The target is the Negative modulator of initiation of replication SeqA N-terminal domain-containing protein from Aurantimonas coralicida.

Target sequence: MKTIDIDIEVHKRIEADRTAFEETENEILRRLLGLPKFDCHQAIKGNFDESGGRAAWSSGGVSLSHGSQLEMHYGGRKIEAKIDDGAILYNGERYKAPSPAAIKAVVDCGGPPAARNGWNDWSVLLPNGTKRSISSMR

Starting minibinder: SINYVYIIAGDDKVVKIPEEDLLSIEKVLDDENDSKALLVKTKSGKEYLLKAKDPDDDFAVIIGKKIIDLNN

A model of the two together, with the target as the first chain:
């Protein structure tokens, strides 16, 4: 994702063309520039921050897009995972649920094979640079 | 050394048994009670019924260094 600074006059022009609250500025700008409507067949190289037709992971009312980055902490270490086409991918293994992934991560770090709530352990890194526990999104 | 199987339900229930004693692990759904559980049978004859405390709780099974994801 790339950001640009715009002045108030540019902002006012963008908003003057808005047709719905949920419409993004990117959608407005694409319309103003005469670009085709965004859809799933737009051969997007989503190797950064776009899903490109890959599935989100959904469970318990939470949906995380393909490519979403996850992290947790154990023993002073940061442990990373990601959403890969509908699953939690940790250390080359795909998981349907957060707790098995968290338990494996802890065991891999030398911790005990004990009960833990992976919904509280894993946080998603949001595009704005903040982190939220996935349990807070339920 | 002895390898153990750990069967975990949510964040508060663990069963630890020797791997050689494990006979079966079965998912049991009780629609009438809206409960999800694992039924663990052992070769020694002991059985464990692990019920999830929350319908959204996760199960995990650890055998040695491997994790088995029984969630759907």

Every structure and binding effect described here is computed, and none is measured.

Round 1 makes two binder edits, I8K in strand 1 and D69N in strand 7. The starting design cannot be placed reliably on the target, so neither old residue has known partners. How does the pair fare?

Prediction: It ranks lower, and the starting design remains the running best. The variant's placement is also uncertain, leaving no contacts to explain the result.

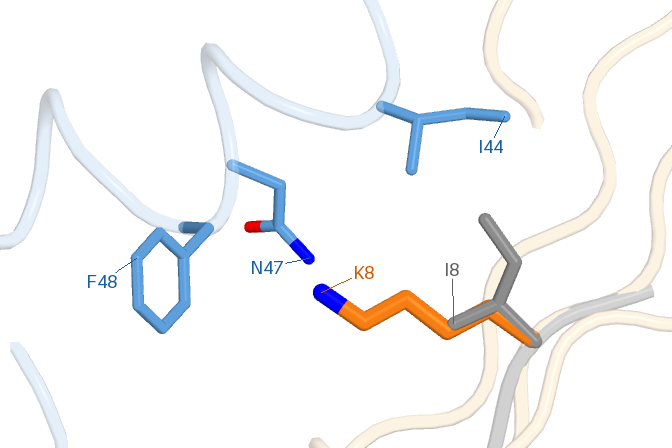
I8K near target I44, N47 and F48, with the old binder laid onto the new pose; in close-ups the old side chain is gray, the new one orange and target residues blue. Dashes in these pictures mark polar contacts in a single prediction; some don't hold up in repeat predictions, and the text doesn't count them.

Round 2 tries D58N and N72K, at binder loop positions with no established contacts. What comes of removing an acid and adding a base?

Prediction: The variant is inferior by the score and is dropped. Its binding mode is unresolved, and neither edit can be singled out.

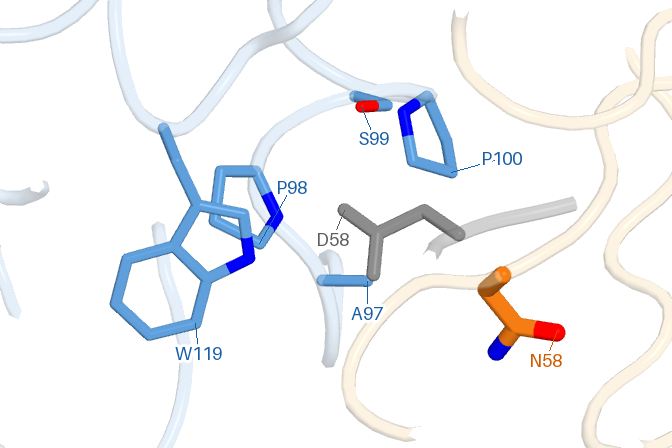
D58N beside target A97, P98, S99, P100 and W119.

Round 3 returns to that binder loop with D58E alone, keeping the charge on a longer side chain. With the aspartate's partners still unknown, what is the effect?

Prediction: The predicted effect is negative. No dependable complex emerges to show why, and the starting design stays.

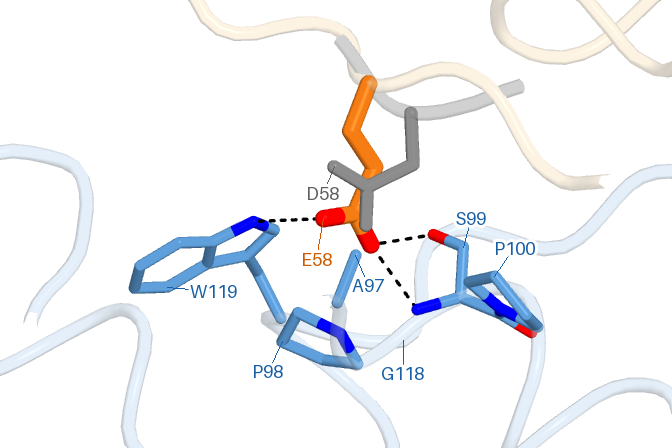
D58E beside target A97, P98, S99, P100, G118 and W119.

Round 4 combines I8V in binder strand 1 with the loop edits D56E and N71F. None of the old residues has a known contact. Where does this rank?

Prediction: Lower than the starting design, so all three are discarded. The docking remains too uncertain to suggest a cause.

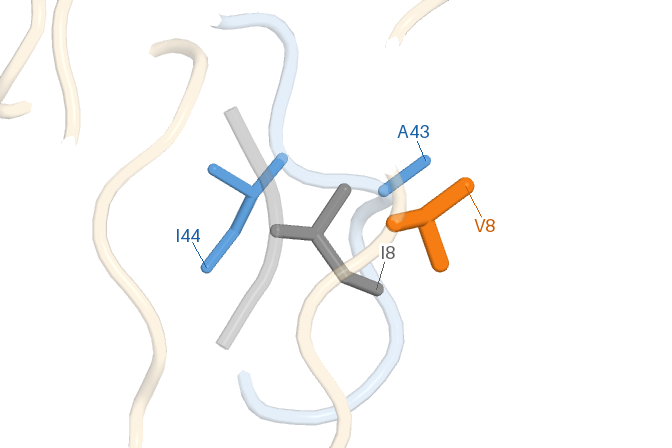
I8V near target A43 and I44, with the old binder laid onto the new pose.

Round 5 pairs F59M in binder strand 6 with the charge reversal D69K in strand 7, again without known partners for either. How does the design respond?

Prediction: The pair is predicted to impair binding and is set aside. The binder still has no settled position from which to read a reason.

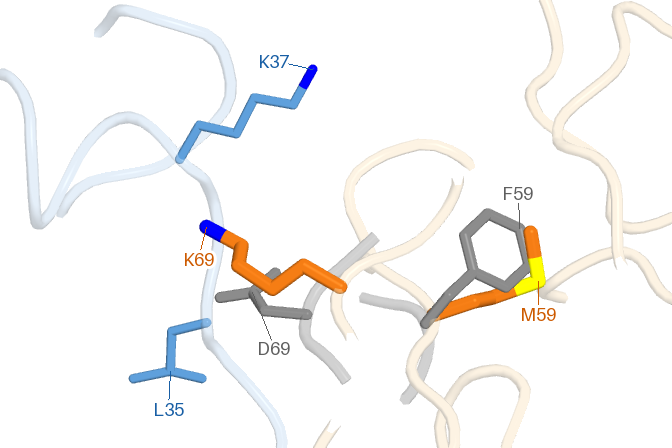
D69K and F59M with target L35 and K37, the old binder laid onto the new pose.

Round 6 makes K13Q, swapping a positive side chain of unknown contacts in binder strand 2 for a neutral amide. What follows?

Prediction: The design ranks higher and becomes the running best, now with an interface that can be described. Binder Q13 has no consistent partner on the target, so contacts do not explain the gain. One possibility is that less positive charge suits a site bearing several lysines and arginines.

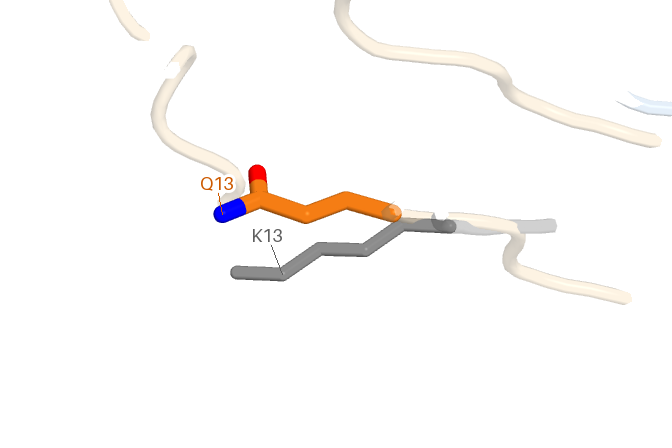
K13Q, with no target residue close enough to draw.

Round 7 tries D11S. This binder loop aspartate grazes target A115, R116 and N117. What does a small, neutral side chain do there?

Prediction: It is inferior by the score and is not kept. The placement becomes uncertain again. The acid may offer a useful attraction to target R116, though no salt bridge is seen.

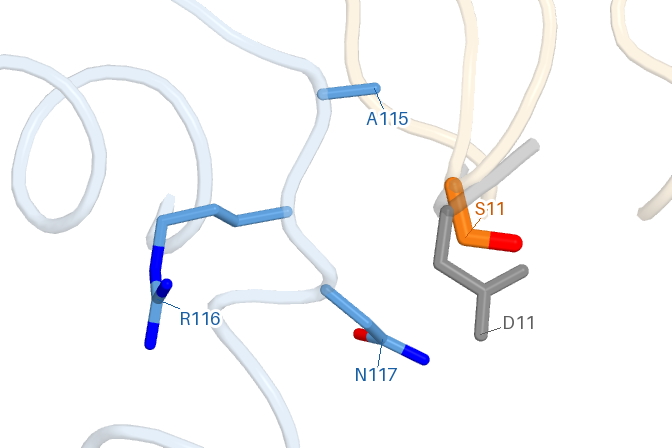
D11S beside target A115, R116 and N117.

Round 8 makes I67L in binder strand 7, where isoleucine rests against P100 and K104 of a target helix. How does its isomer compare?

Prediction: Leucine ranks far lower, with no reliable docking, and I67 stays. Since the size is unchanged, shape probably matters: leucine branches farther from the backbone, which may fit the helix poorly and is less favorable in a strand.

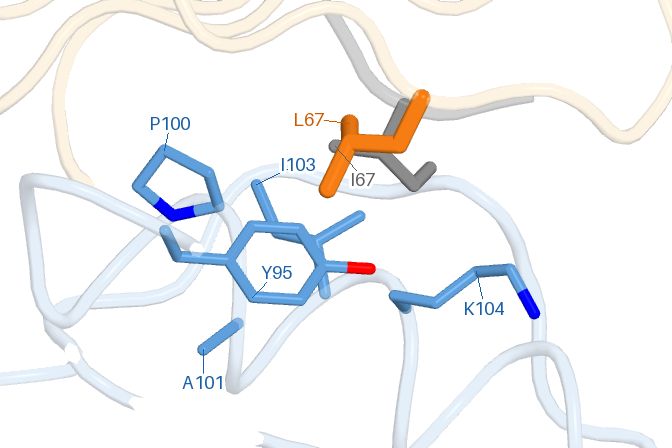
I67L beside target Y95, P100, A101, I103 and K104.

Round 9 tests K65Q at a binder loop lysine that only brushes target K104 and V107. What is the effect of neutralizing it?

Prediction: The predicted effect is negative, and the edit is dropped. The complex is no longer well defined, which such faint contacts do not explain. Removing positive charge evidently does not help everywhere.

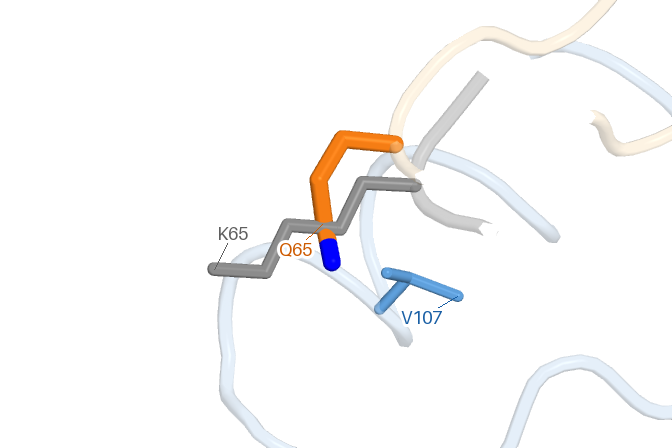
K65Q near target V107.

Round 10 makes A60Y in binder strand 6, where the alanine methyl lies against target P100. How does an aromatic ring fare there?

Prediction: It is far inferior by the score, so alanine stays. The binder loses its defined position, probably because the strand sits too close to the proline to leave room for tyrosine.

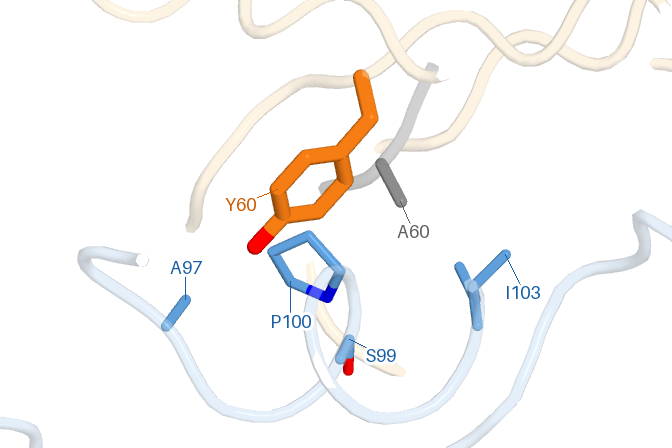
A60Y beside target A97, S99, P100 and I103.

Round 11 tries D58V. In the running best, binder D58 nestles against target A97 and S99 and hydrogen bonds to S99, including its backbone. What happens with a nonpolar residue?

Prediction: Valine is predicted to impair binding and is discarded. No trustworthy arrangement remains, plausibly because its side chain cannot accept those hydrogen bonds.

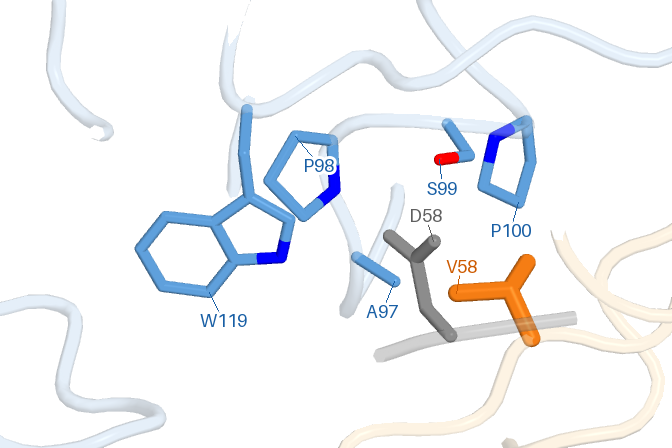
D58V beside target A97, P98, S99, P100 and W119.

Round 12 changes two binder loop acids, D57T and D58Y. D57 forms a salt bridge with target R138, while D58 touches target A97 and bonds to S99. How does the pair rank?

Prediction: Far lower, and the running best is unchanged. The variant cannot be positioned with confidence. Losing the salt bridge, losing the carboxylate at target S99 and adding a bulky ring could each contribute.

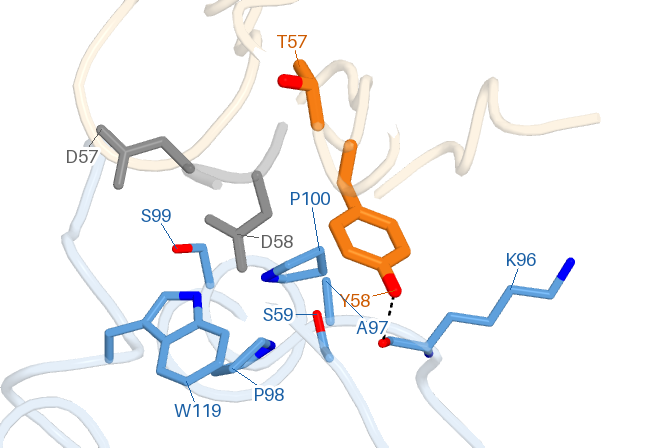
D58Y and D57T with target S59, K96, A97, P98, S99, P100 and W119.

Round 13 makes D58N alone, keeping the shape of the binder residue that meets target A97 and S99 but removing its charge. What is the result?

Prediction: The predicted effect is strongly negative, and D58 is retained. The docking is again unresolved. Asparagine trades an accepting oxygen for a donating amide group, so the result suggests that this spot, at the start of a target helix, prefers a carboxylate.

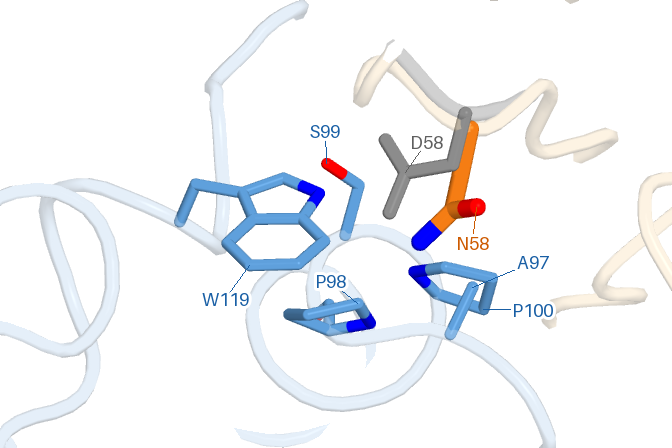
D58N beside target A97, P98, S99, P100 and W119, with the variant laid onto the earlier design's pose.

Round 14 makes I67V, trimming one carbon from the binder strand residue that leans on target P100 and K104. How does valine compare?

Prediction: It ranks far higher and becomes the running best. V67 keeps both partners and adds target I103. Elsewhere, binder D56 gains a salt bridge to target R138, binder D58 reaches target P100, and binder K65 forms a backbone hydrogen bond with target K104. Valine keeps the early branching that leucine lacks, and its smaller size probably lets the sheet settle closer.

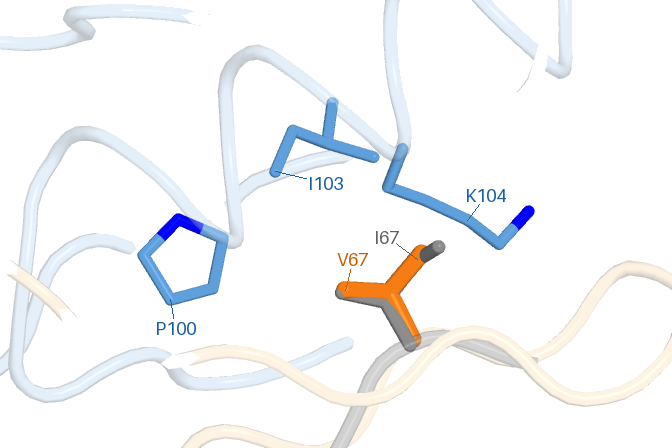
I67V beside target P100, I103 and K104.

Round 15 brings V14M, D58E and K65G. Binder V14, in strand 2, skims target A115. Binder D58 touches target A97, S99 and P100 and hydrogen bonds to S99 and W119, while binder K65 has its backbone bond to target K104. What do the three do together?

Prediction: The variant is superior by the score, and all three edits carry forward. M14 lies against target A114. E58 keeps the hydrogen bonds but gives up target P100, and G65 only grazes target K104. Binder I8 also gains contact with target I103. Added nonpolar contact may be the reason, but no edit can be credited alone, and D58E by itself ranked lower in the starting design.

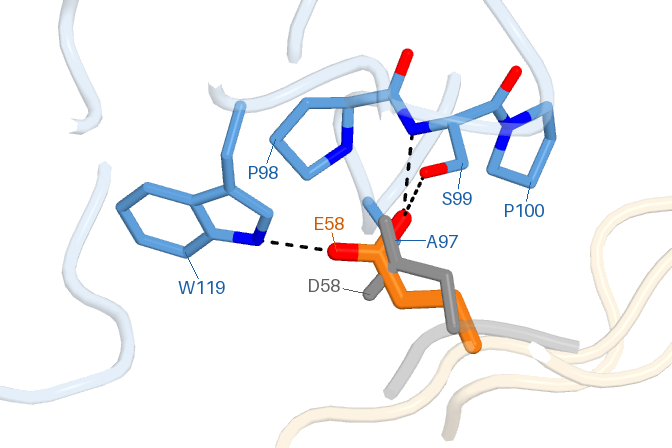
D58E beside target A97, P98, S99, P100 and W119.

Round 16 combines D11S, E20K and I62V. In the binder's loops, D11 touches target N117 and E20 has no regular partner. Binder I62, in strand 6, sits against target I103 and P113. How does this set fare?

Prediction: It ranks lower and is dropped. S11 still meets target N117, K20 stays out of contact, and V62 keeps target P113 but loses I103. That lost contact or the more positive charge may be responsible; D11S also ranked lower on its own.

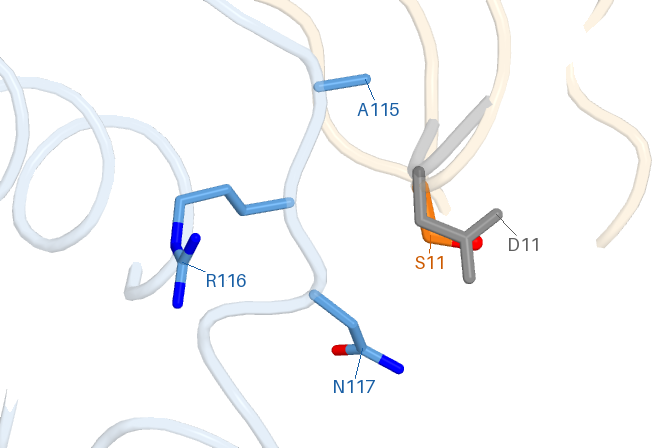
D11S beside target A115, R116 and N117.

Round 17 makes A9V in binder strand 1 and S35P in a binder loop. Neither old residue consistently touches the target. What is their effect?

Prediction: The pair is predicted to improve binding and joins the running best. Neither new residue engages the target, so contacts offer no explanation. Valine favors strands and proline stiffens loops, so either might steady the binder's fold.

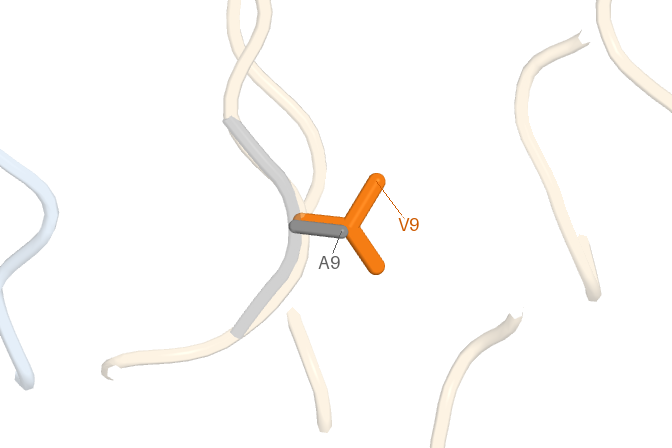
A9V, with no target residue close enough to draw.

Round 18 tries M14T and V67I. Binder M14 now covers target P113 and A114, and binder V67 meets target P100, I103 and K104. Where does the pair rank?

Prediction: Far lower, so neither edit is kept. T14 trades its nonpolar contacts for a hydrogen bond to the backbone of target A115. I67 keeps valine's partners and adds target Y95, and binder I8 gains target A114. New contacts need not mean a better fit. Round 14 suggests that isoleucine contributes to the drop, though losing methionine may too.

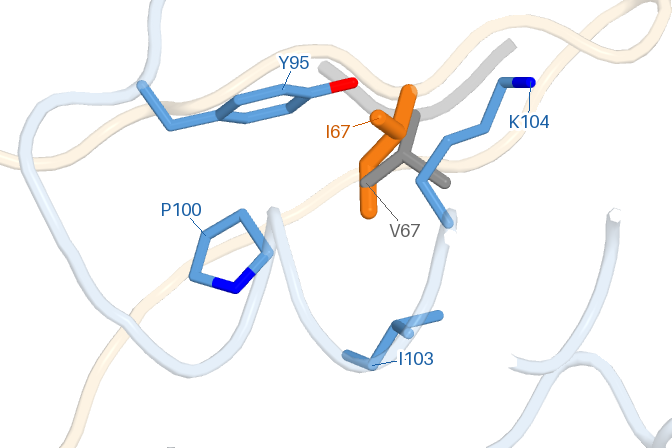
V67I beside target Y95, P100, I103 and K104.

The best design overall comes from round 17 and carries A9V, K13Q, V14M, S35P, D58E, K65G and I67V. It ranks far higher than the starting design, and its interface is predicted with confidence.

Final sequence: SINYVYIIVGDDQMVKIPEEDLLSIEKVLDDENDPKALLVKTKSGKEYLLKAKDPDDEFAVIIGGKVIDLNN

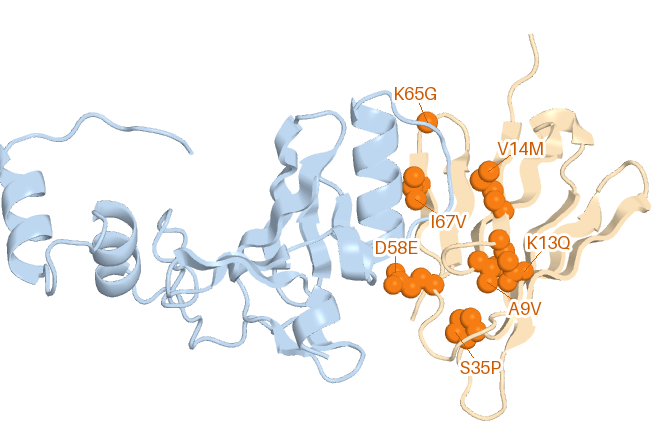
The whole final complex, with the target pale blue, the binder pale orange and side chains that differ from the start as orange spheres.

What does this target want from a binder?

The predictions favor compact nonpolar side chains against the target helix bearing P100, I103 and K104, with alanine at binder position 60 and valine at 67. Binder I8 and I62 extend this surface over target I103, and together with binder Y6 and M14 they cover the target loop from P113 to A115.

They also favor acids around that patch. A carboxylate at binder position 58 hydrogen bonds to target S99 and W119, binder D56 pairs with target R138, and binder D11 sits by target N117. Binder D69 and N71 add hydrogen bonds involving the backbone around target K96 and A97, although these positions, like several others, were never tested alone.

The computed results argue against a bulky ring at binder position 60, leucine or isoleucine in place of valine at 67, a neutral residue at 58 and serine at 11. They also favor keeping binder Q13, V9 and P35, which lie outside the contact surface, with the last two supported only as a pair.